The target was a PPC domain-containing protein from Bacillota.

Target sequence: MNGLGAADDVTVGVYFPATQEYKSNQFQGEYEIISLHGTLTTQEDQPYGHFHMSIGDQEGRVFGGHLNRAVISATCELVVTLLGGRVERRMDPEIGLNLMAFEA

Starting minibinder sequence: NNSFLNAKPLRLSYASGKQSLTIEIKIGVIFVQLSRMKLLDVIDLLQELIAAIREDPNDHERLRRIFREFIARVEAQQ

Predicted starting complex, target first:
């Protein structure tokens, strides 16, 4: 899935694998959605979405991370490409993330 | 399995006040335009639609029902 648009309430996060800590950053006000990328997979037969977003302010500064929340303002455009097959997710306790699991 | 390639086009649309959502389902591709909505709520809807499309891409009554139920939830939050 790819997207672009505008948002006025955004929360994105960064995961620190070394400490397994997660930091969230919150942005209120008008921002451009420069990029939105992600995958729609499954985990234990449930939908699992994984998305990263980049936003820009009026001064051309860029912020981003793992998408937790976005409220669309003016408009947002998304394109979803449907591929054959299914990809499951499984928790990797060493990394502390739900990773794609490919069958042998 | 290329069952998506046999799907007939379907357009789902909603507008109320400043909010809008348009979803166009074509052969292997979904186009979305939205305004004044929570992005992750729309993504959750897309996941429901994709699951239904994978089962039967031409069951448009089911796709419309999923969409109507989502819109009812949106309107209940206003």
């Amino acid at each position: 899935m790819n997207g672009l648009g505008a948002a006025d309430d955004v929360t994105v996060g960064v995961y620190f694998p070394a400490t397994q800590e997660y930091k969230s950053n919150q942005f209120q006000g008008e921002y451009e959605i420069i990029s939105l990328h992600g995958t729609l997979t499954t985990q234990e037969d449930q939908p699992y979405g994984h998305f990263h977003m980049s936003i820009g302010d009026q001064e051309g500064r860029v912020f981003g991370g793992h998408l937790n929340r976005a409220v669309i303002s003016a408009t947002c455009e998304l394109v979803v490409t449907l591929l054959g097959g299914r990809v499951e997710r499984r928790m990797d306790p060493e990394i502390g993330l739900n990773l794609m699991a490919f069958e042998a | 399995n290329n069952s998506f390639l046999n799907a007939k086009p379907l357009r789902l649309s909603y507008a109320s006040g400043k909010q809008s959502l348009t979803i166009e389902i074509k052969i292997g591709v979904i186009f979305v335009q939205l305004s004044r909505m929570k992005l992750l709520d729309v993504i959750d809807l897309l996941q429901e639609l994709i699951a239904a499309i994978r089962e039967d891409p031409n069951d448009h009554e089911r796709l419309r029902r999923i969409f109507r139920e989502f819109i009812a939830r949106v309107e209940a939050q206003q």

All structures and effects on binding described here came from computational prediction, and none was measured.

## Val29 to Leu

Changing Val29 to Leu, in the binder's third strand, gave a predicted loss against the starting design and was not kept. Valine had only grazed target Val79 and Val80, whereas leucine rested against target Thr81, and binder Ile30 gained packing with target Val80. The added contacts did not explain the loss.

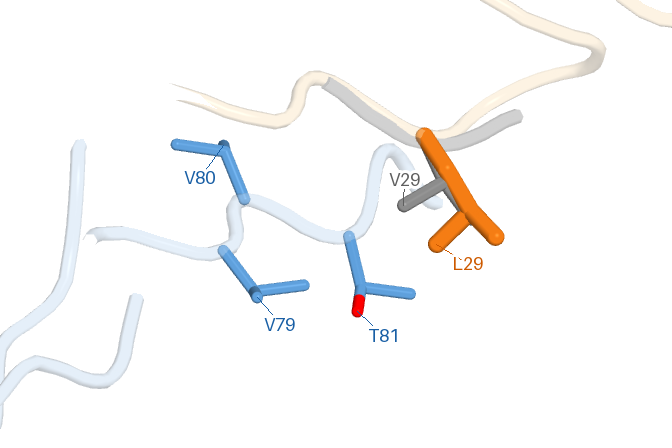
Binder Val29 to Leu, with the old side chain in gray, the new one in orange, and target Val79, Val80 and Thr81 in blue. The close-ups each come from a single predicted structure, whose polar contacts are dashed; the text counts only contacts that most of the models share.

## Met37 to Leu

Predicted binding was unchanged by Met37 to Leu, at the end of the binder's third strand, and methionine stayed. Both residues hydrogen-bonded to target Ile72 through the main chain, an interaction that does not involve the side chain.

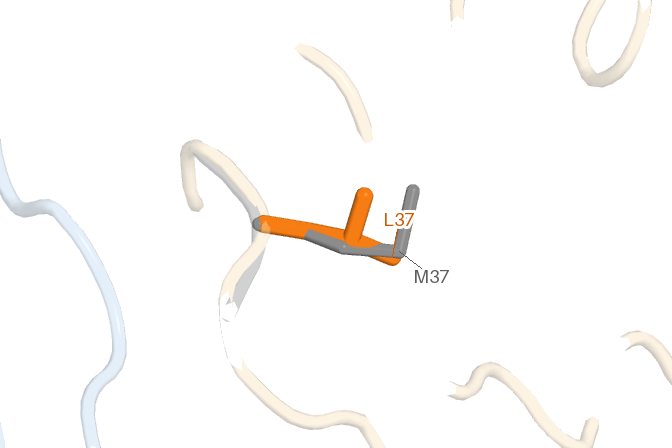
Binder Met37 to Leu, with no target residue near enough to be drawn.

## Gln47 to His

Gln47 to His, in the binder's first helix, was predicted to be harmless but was not adopted. Histidine lay against target Leu40 and Pro47, as glutamine had.

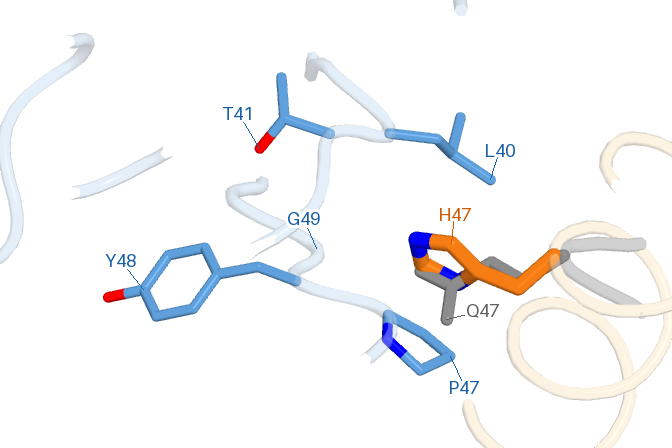
Binder Gln47 to His beside target Leu40, Thr41, Pro47, Tyr48 and Gly49.

## Asn1 to Gln

At the binder's N terminus, Asn1 to Gln brought neither a predicted gain nor a loss and was set aside. Asparagine had brushed target Gly84, while glutamine found no lasting partner. Binder Leu39 also lost its packing with target Leu36, at no apparent cost.

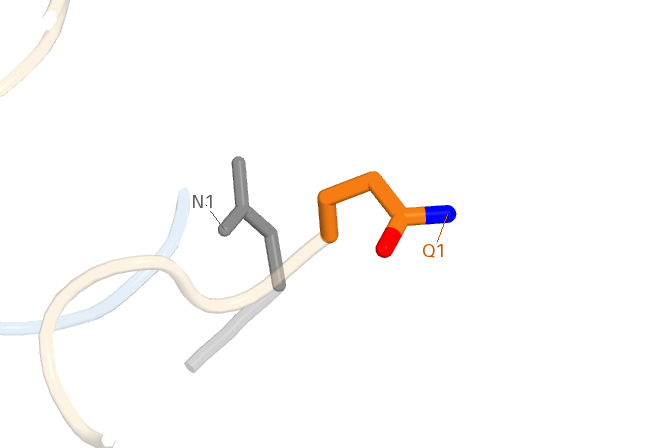
Binder Asn1 to Gln, with no target residue close enough to show.

## Val29 to Thr

Changing Val29 to Thr, in the binder's third strand, improved predicted binding, and this mutant became the best design so far. Like valine, threonine only skimmed target Val79 and Val80, and binder Ile30 lost its packing with target Leu82, so the contacts did not explain the gain. Threonine keeps the strand-favoring β-branch that leucine lacks, and its hydroxyl may suit a lightly buried position.

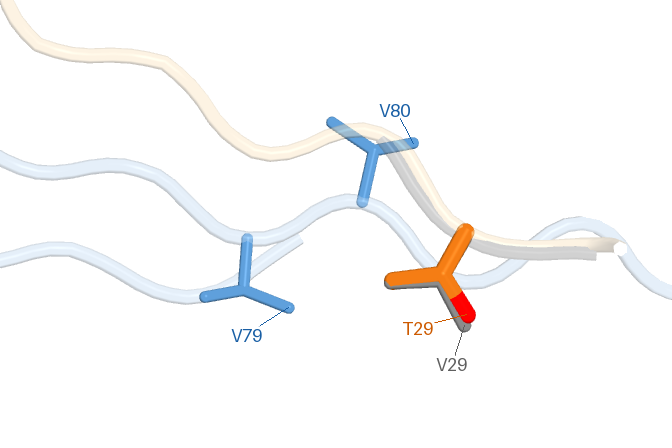
Binder Val29 to Thr beside target Val79 and Val80.

## Arg36 to Gln

Arg36 to Gln, in the binder's third strand, left predicted binding level with the Thr29 design and was not retained. Main-chain hydrogen bonds to target Ile72 and Ser73 persisted, while packing against Ser73 gave way to a hydrogen bond with its backbone. Binder Ile30 regained contact with target Leu82.

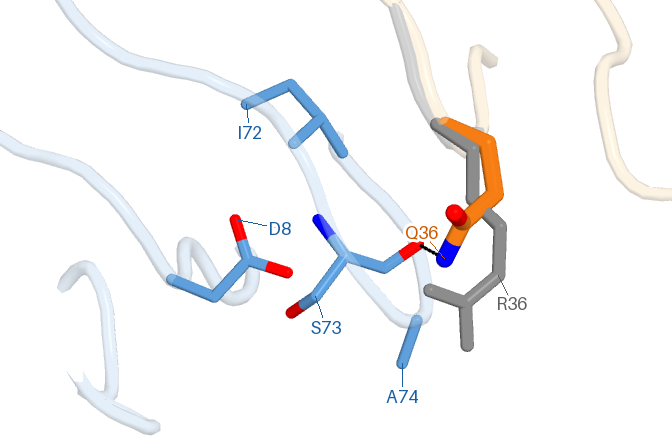
Binder Arg36 to Gln with target Asp8, Ile72, Ser73 and Ala74.

## Ile25 to Phe and Leu40 to Phe

Ile25 to Phe in the binder's second strand, together with Leu40 to Phe in its first helix, produced a predicted gain, and both joined Thr29 in the best design so far. Ile25 had lacked a stable target contact, but Phe25 reached target Leu82. Phe40 kept leucine's contacts with target Leu67 and Asn68 and added Phe51 and Arg69.

Binder Phe4 and Ile30 gained packing with target Leu83 and Leu82, respectively, and binder Lys38 no longer sat near the like-charged target Arg69. The larger rings plausibly covered more hydrophobic surface, although neither change could be credited alone.

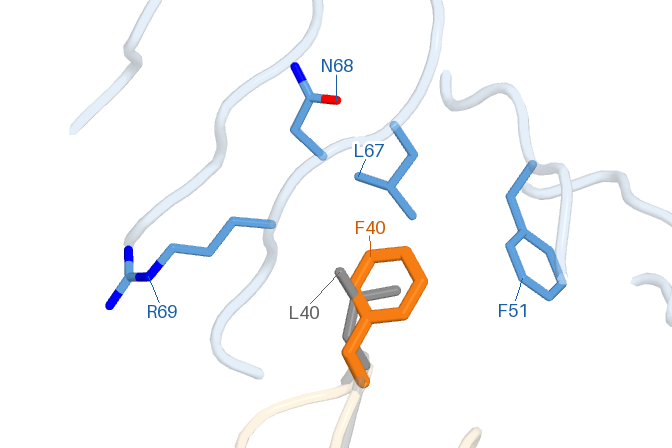
Binder Leu40 to Phe with target Phe51, Leu67, Asn68 and Arg69.

## Gln33 to Glu

Gln33 to Glu, in the binder's third strand, was predicted to be neutral and was not kept. Glutamine had made only glancing contact with target Thr75, Cys76 and Glu77. Glutamate placed a negative charge near that of Glu77, but solvent may have screened the repulsion.

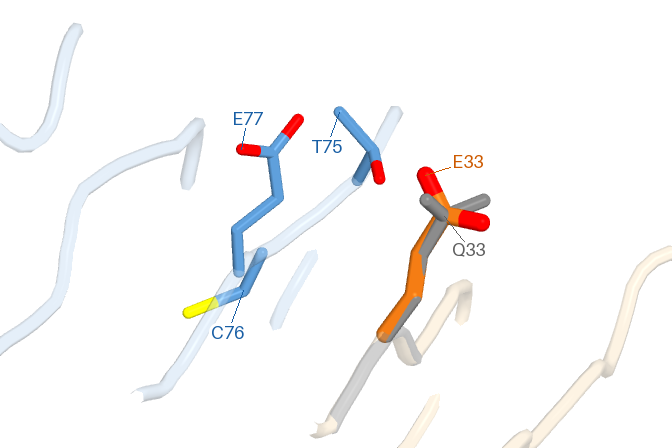
Binder Gln33 to Glu opposite target Thr75, Cys76 and Glu77.

## Gly28 to Ile and Leu46 to Met

The mutant combining Gly28 to Ile, in a binder loop, with Leu46 to Met, in the first helix, was predicted to bind far worse and was discarded. Ile28 kept glycine's main-chain hydrogen bond to target Leu82 and added packing there. Met46 pressed against target Val80, where leucine had only grazed Leu78 and Val80.

Binder Leu34 gained a backbone hydrogen bond to target Thr75, and binder Leu39 met target Leu36. However, binder Val32 lost its packing with target Leu78, and binder Ser35 lost its hydrogen bonds to the backbone of target Ser73 and Ala74. Either change could have shifted the strand.

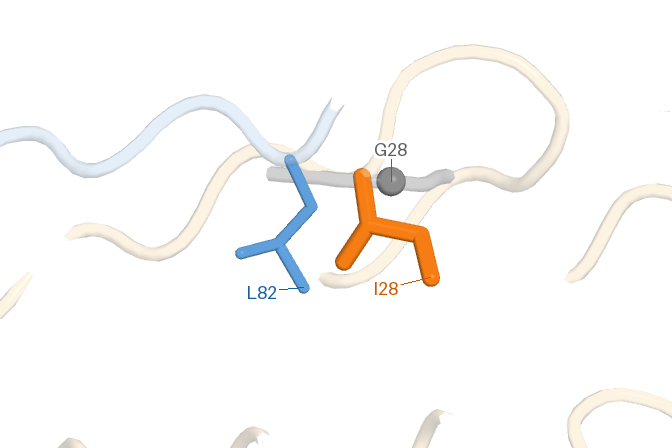
Binder Gly28 to Ile beside target Leu82.

## Phe40 to Tyr

Predicted binding held steady with Phe40 to Tyr in the binder's first helix, so phenylalanine remained. Both rings lay against target Phe51, Leu67, Asn68 and Arg69. Tyrosine added a hydrogen bond to the Leu67 backbone, and binder Leu39 gained contact with target Leu36. The new bond may only have repaid the cost of stripping water from the hydroxyl.

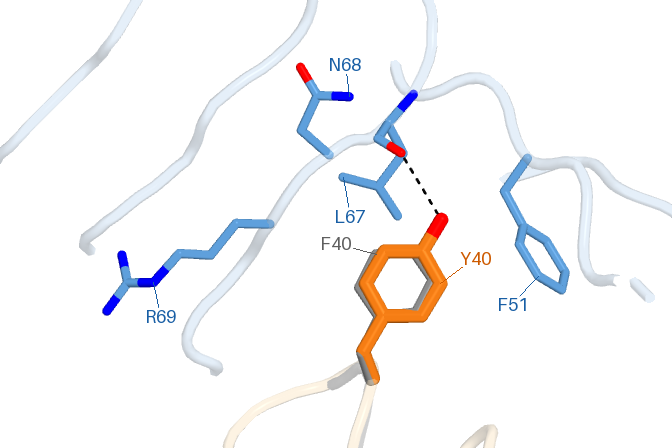
Binder Phe40 to Tyr with target Phe51, Leu67, Asn68 and Arg69.

## Phe4 to Leu and Arg36 to Gly

Phe4 to Leu in the binder's N-terminal loop and Arg36 to Gly in its third strand were together predicted to be harmless, and neither was carried forward. Phe4 had covered target Leu82, Leu83 and Gly84, whereas leucine reached only Leu82. Gly36 gave up packing with target Ser73 but preserved the main-chain bonds to Ile72 and Ser73, suggesting that the backbone mattered most here.

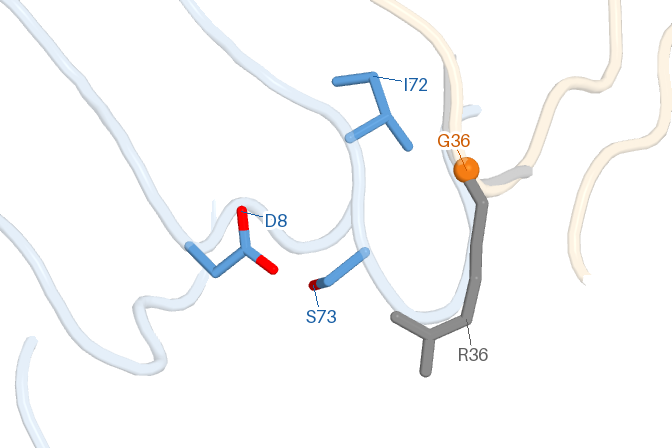
Binder Arg36 to Gly with target Asp8, Ile72 and Ser73.

## Met37 to Phe

With Met37 to Phe in its third strand, the binder matched the best design so far by the score, and the change was dropped. The main-chain bond to target Ile72 survived and the ring added no contact, while binder Leu39 lost its packing with target Leu78.

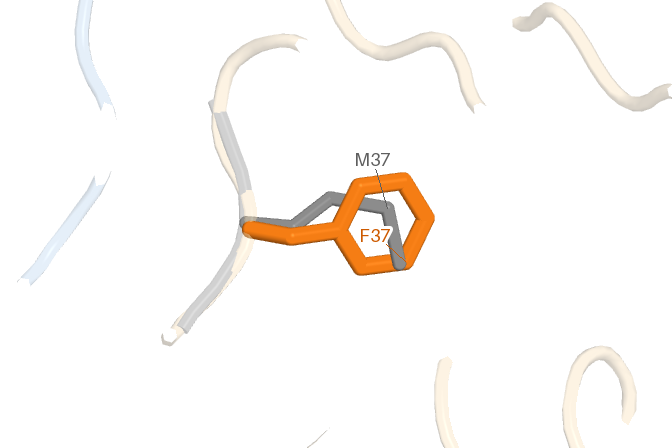
Binder Met37 to Phe, with no target residue within drawing range.

## Gly28 to Leu

Gly28 to Leu, in the loop before the binder's third strand, caused a large predicted loss and was rejected. Leucine kept the main-chain bond to target Leu82 and packed against it, while binder Leu5 and Leu46 gained packing with target Gly84 and Val80, respectively. Binder Ile30 lost contact with target Leu82, and binder Ser35 again lost its bonds to target Ser73 and Ala74. Bulk at position 28 was thus harmful by itself in the model, perhaps because the loop needs a conformation easily reached only by glycine.

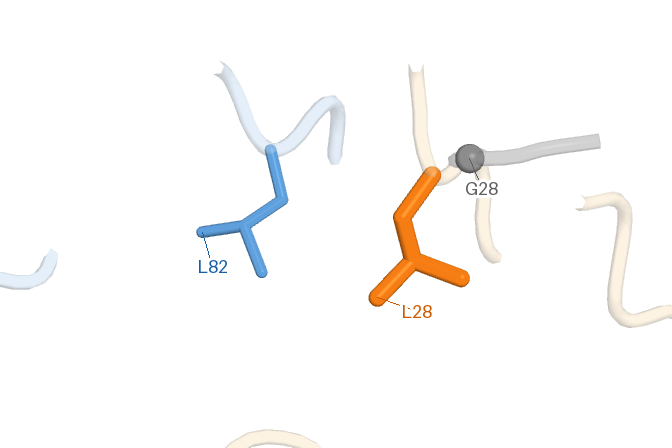
Binder Gly28 to Leu beside target Leu82.

## Phe4 to Val

Phe4 to Val, in the binder's N-terminal loop, left predicted binding unchanged and was not adopted. Valine kept none of the ring's packing with target Leu82, Leu83 and Gly84, which therefore appeared dispensable.

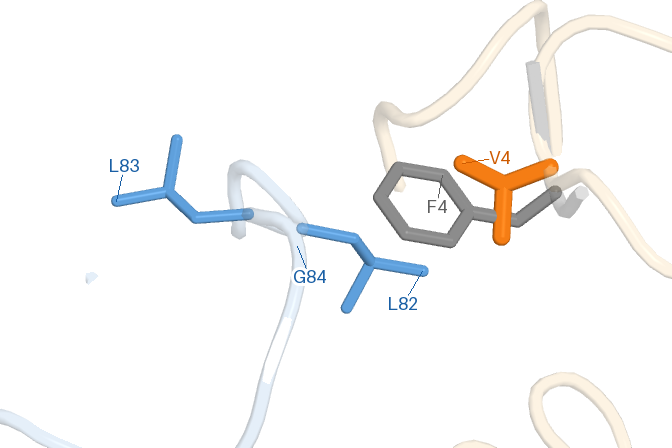
Binder Phe4 to Val with target Leu82, Leu83 and Gly84.

## Ile30 to Asn

Ile30 to Asn, in the binder's third strand, greatly reduced predicted binding, and isoleucine was retained. Isoleucine had paired with the backbone of target Val80 and leaned on Leu82, whereas asparagine merely brushed Leu78, Val79 and Val80. Binder Gly28 also lost its bond to target Leu82, and binder Phe4 its packing with target Leu82 and Leu83. A polar residue with low strand propensity probably loosened this end of the interface.

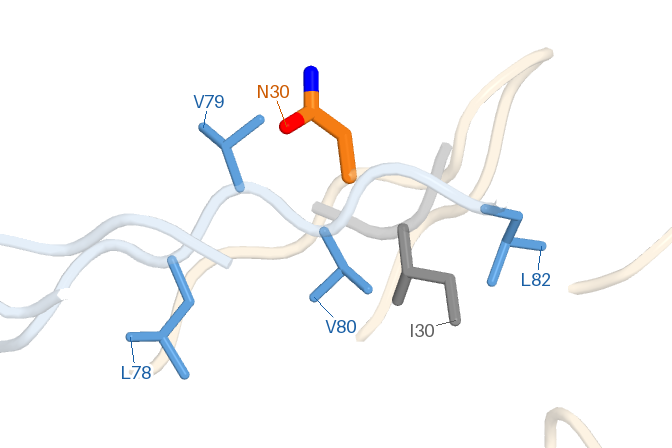
Binder Ile30 to Asn with target Leu78, Val79, Val80 and Leu82.

## Arg54 to Gln

Arg54 to Gln, in the binder's first helix, made no appreciable difference to predicted binding and was left out. Arginine had hydrogen-bonded to the backbone of target Leu83, while the shorter glutamine made no persistent contact, so that bond seemed to contribute little.

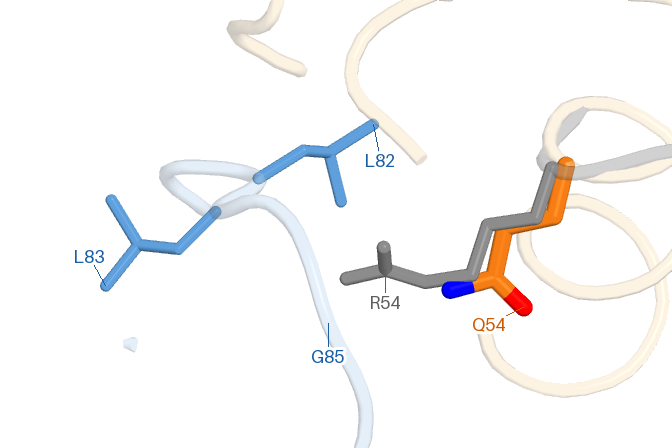
Binder Arg54 to Gln with target Leu82, Leu83 and Gly85.

## Gln47 to His in a later background

Gln47 to His, now in the binder carrying Phe25, Thr29 and Phe40, was again predicted to be harmless and was not kept. Histidine maintained this helix position's contacts with target Leu40 and Pro47 and added Tyr48, without evident benefit.

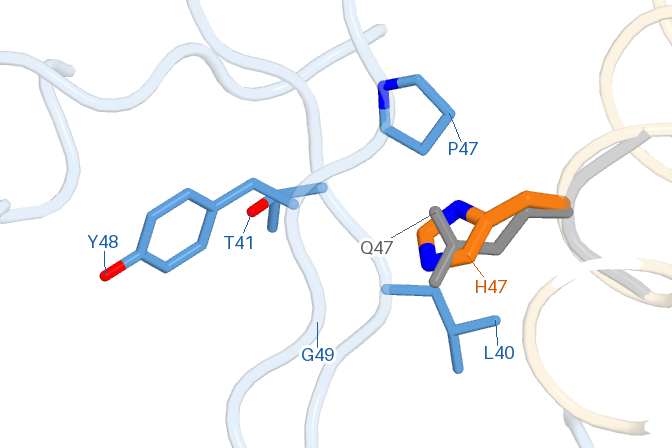
Binder Gln47 to His with target Leu40, Thr41, Pro47, Tyr48 and Gly49.

## Ile27 to Gly

Ile27 to Gly, in the loop before the binder's third strand, was predicted to be helpful and was carried forward. Neither residue held a stable contact with the target, and binder Ile30 lost its packing with target Leu82, so the contacts offered no explanation. A glycine next to Gly28 may have eased the turn into the strand.

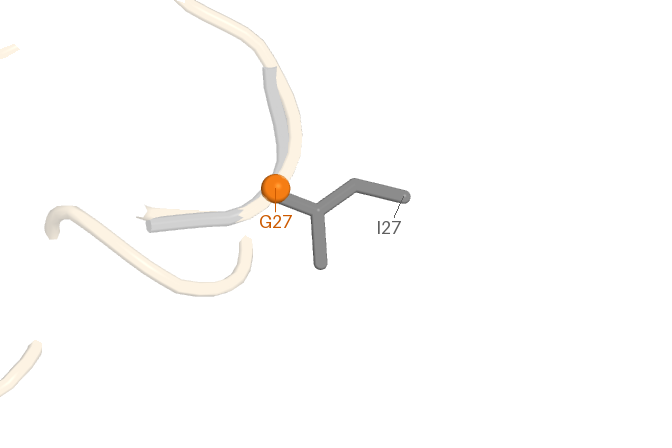
Binder Ile27 to Gly, with no target residue near enough to appear.

## The resulting design and the target's preferences

The best design overall combined Ile25 to Phe, Ile27 to Gly, Val29 to Thr and Leu40 to Phe. It was predicted to bind far better than the starting design, and its interface was modelled with confidence.

Final sequence: NNSFLNAKPLRLSYASGKQSLTIEFKGGTIFVQLSRMKLFDVIDLLQELIAAIREDPNDHERLRRIFREFIARVEAQQ

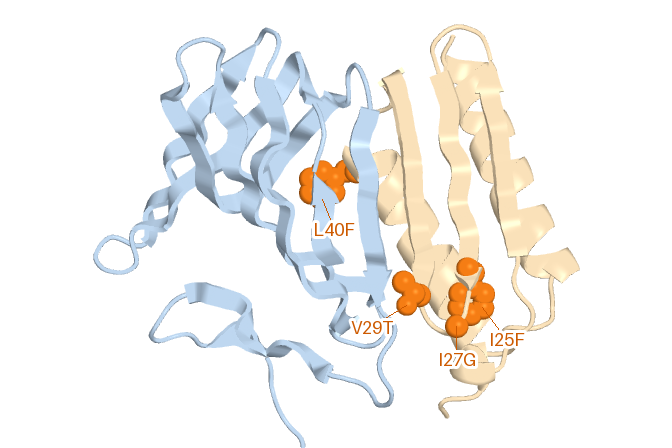
The whole final complex, with the target in pale blue, the binder in pale orange and side chains that differ from the start as orange spheres.

The predictions favored a binder whose main chain, from Gly28 to Leu39, paired with the target between Ala70 and Leu82. Hydrophobic binder residues Phe31, Val32, Leu34 and Leu39 lined this pairing, covering target Ile72, Leu78 and Val79, and binder Ser35 bonded to the target backbone. From the helix, binder Ile43 and Ile50 met target Phe51 and Leu82, respectively. None of these side chains was varied, so their roles were inferred from structure alone.

Among the binder positions tested, the predictions favored glycine at 27 and 28, threonine over valine or leucine at 29, and hydrophobic, β-branched isoleucine at 30. They also favored aromatic rings introduced together at 25 and 40, facing target Leu82 and the patch around Phe51 and Leu67, with tyrosine serving equally at 40. Binder positions 1, 4, 33, 36, 37, 47 and 54 tolerated the changes tried, and extra contacts alone did not ensure a predicted gain. The changes most to be avoided were a bulky side chain at 28 and a polar one such as asparagine at 30, both of which cost modelled hydrogen bonds to the target's backbone.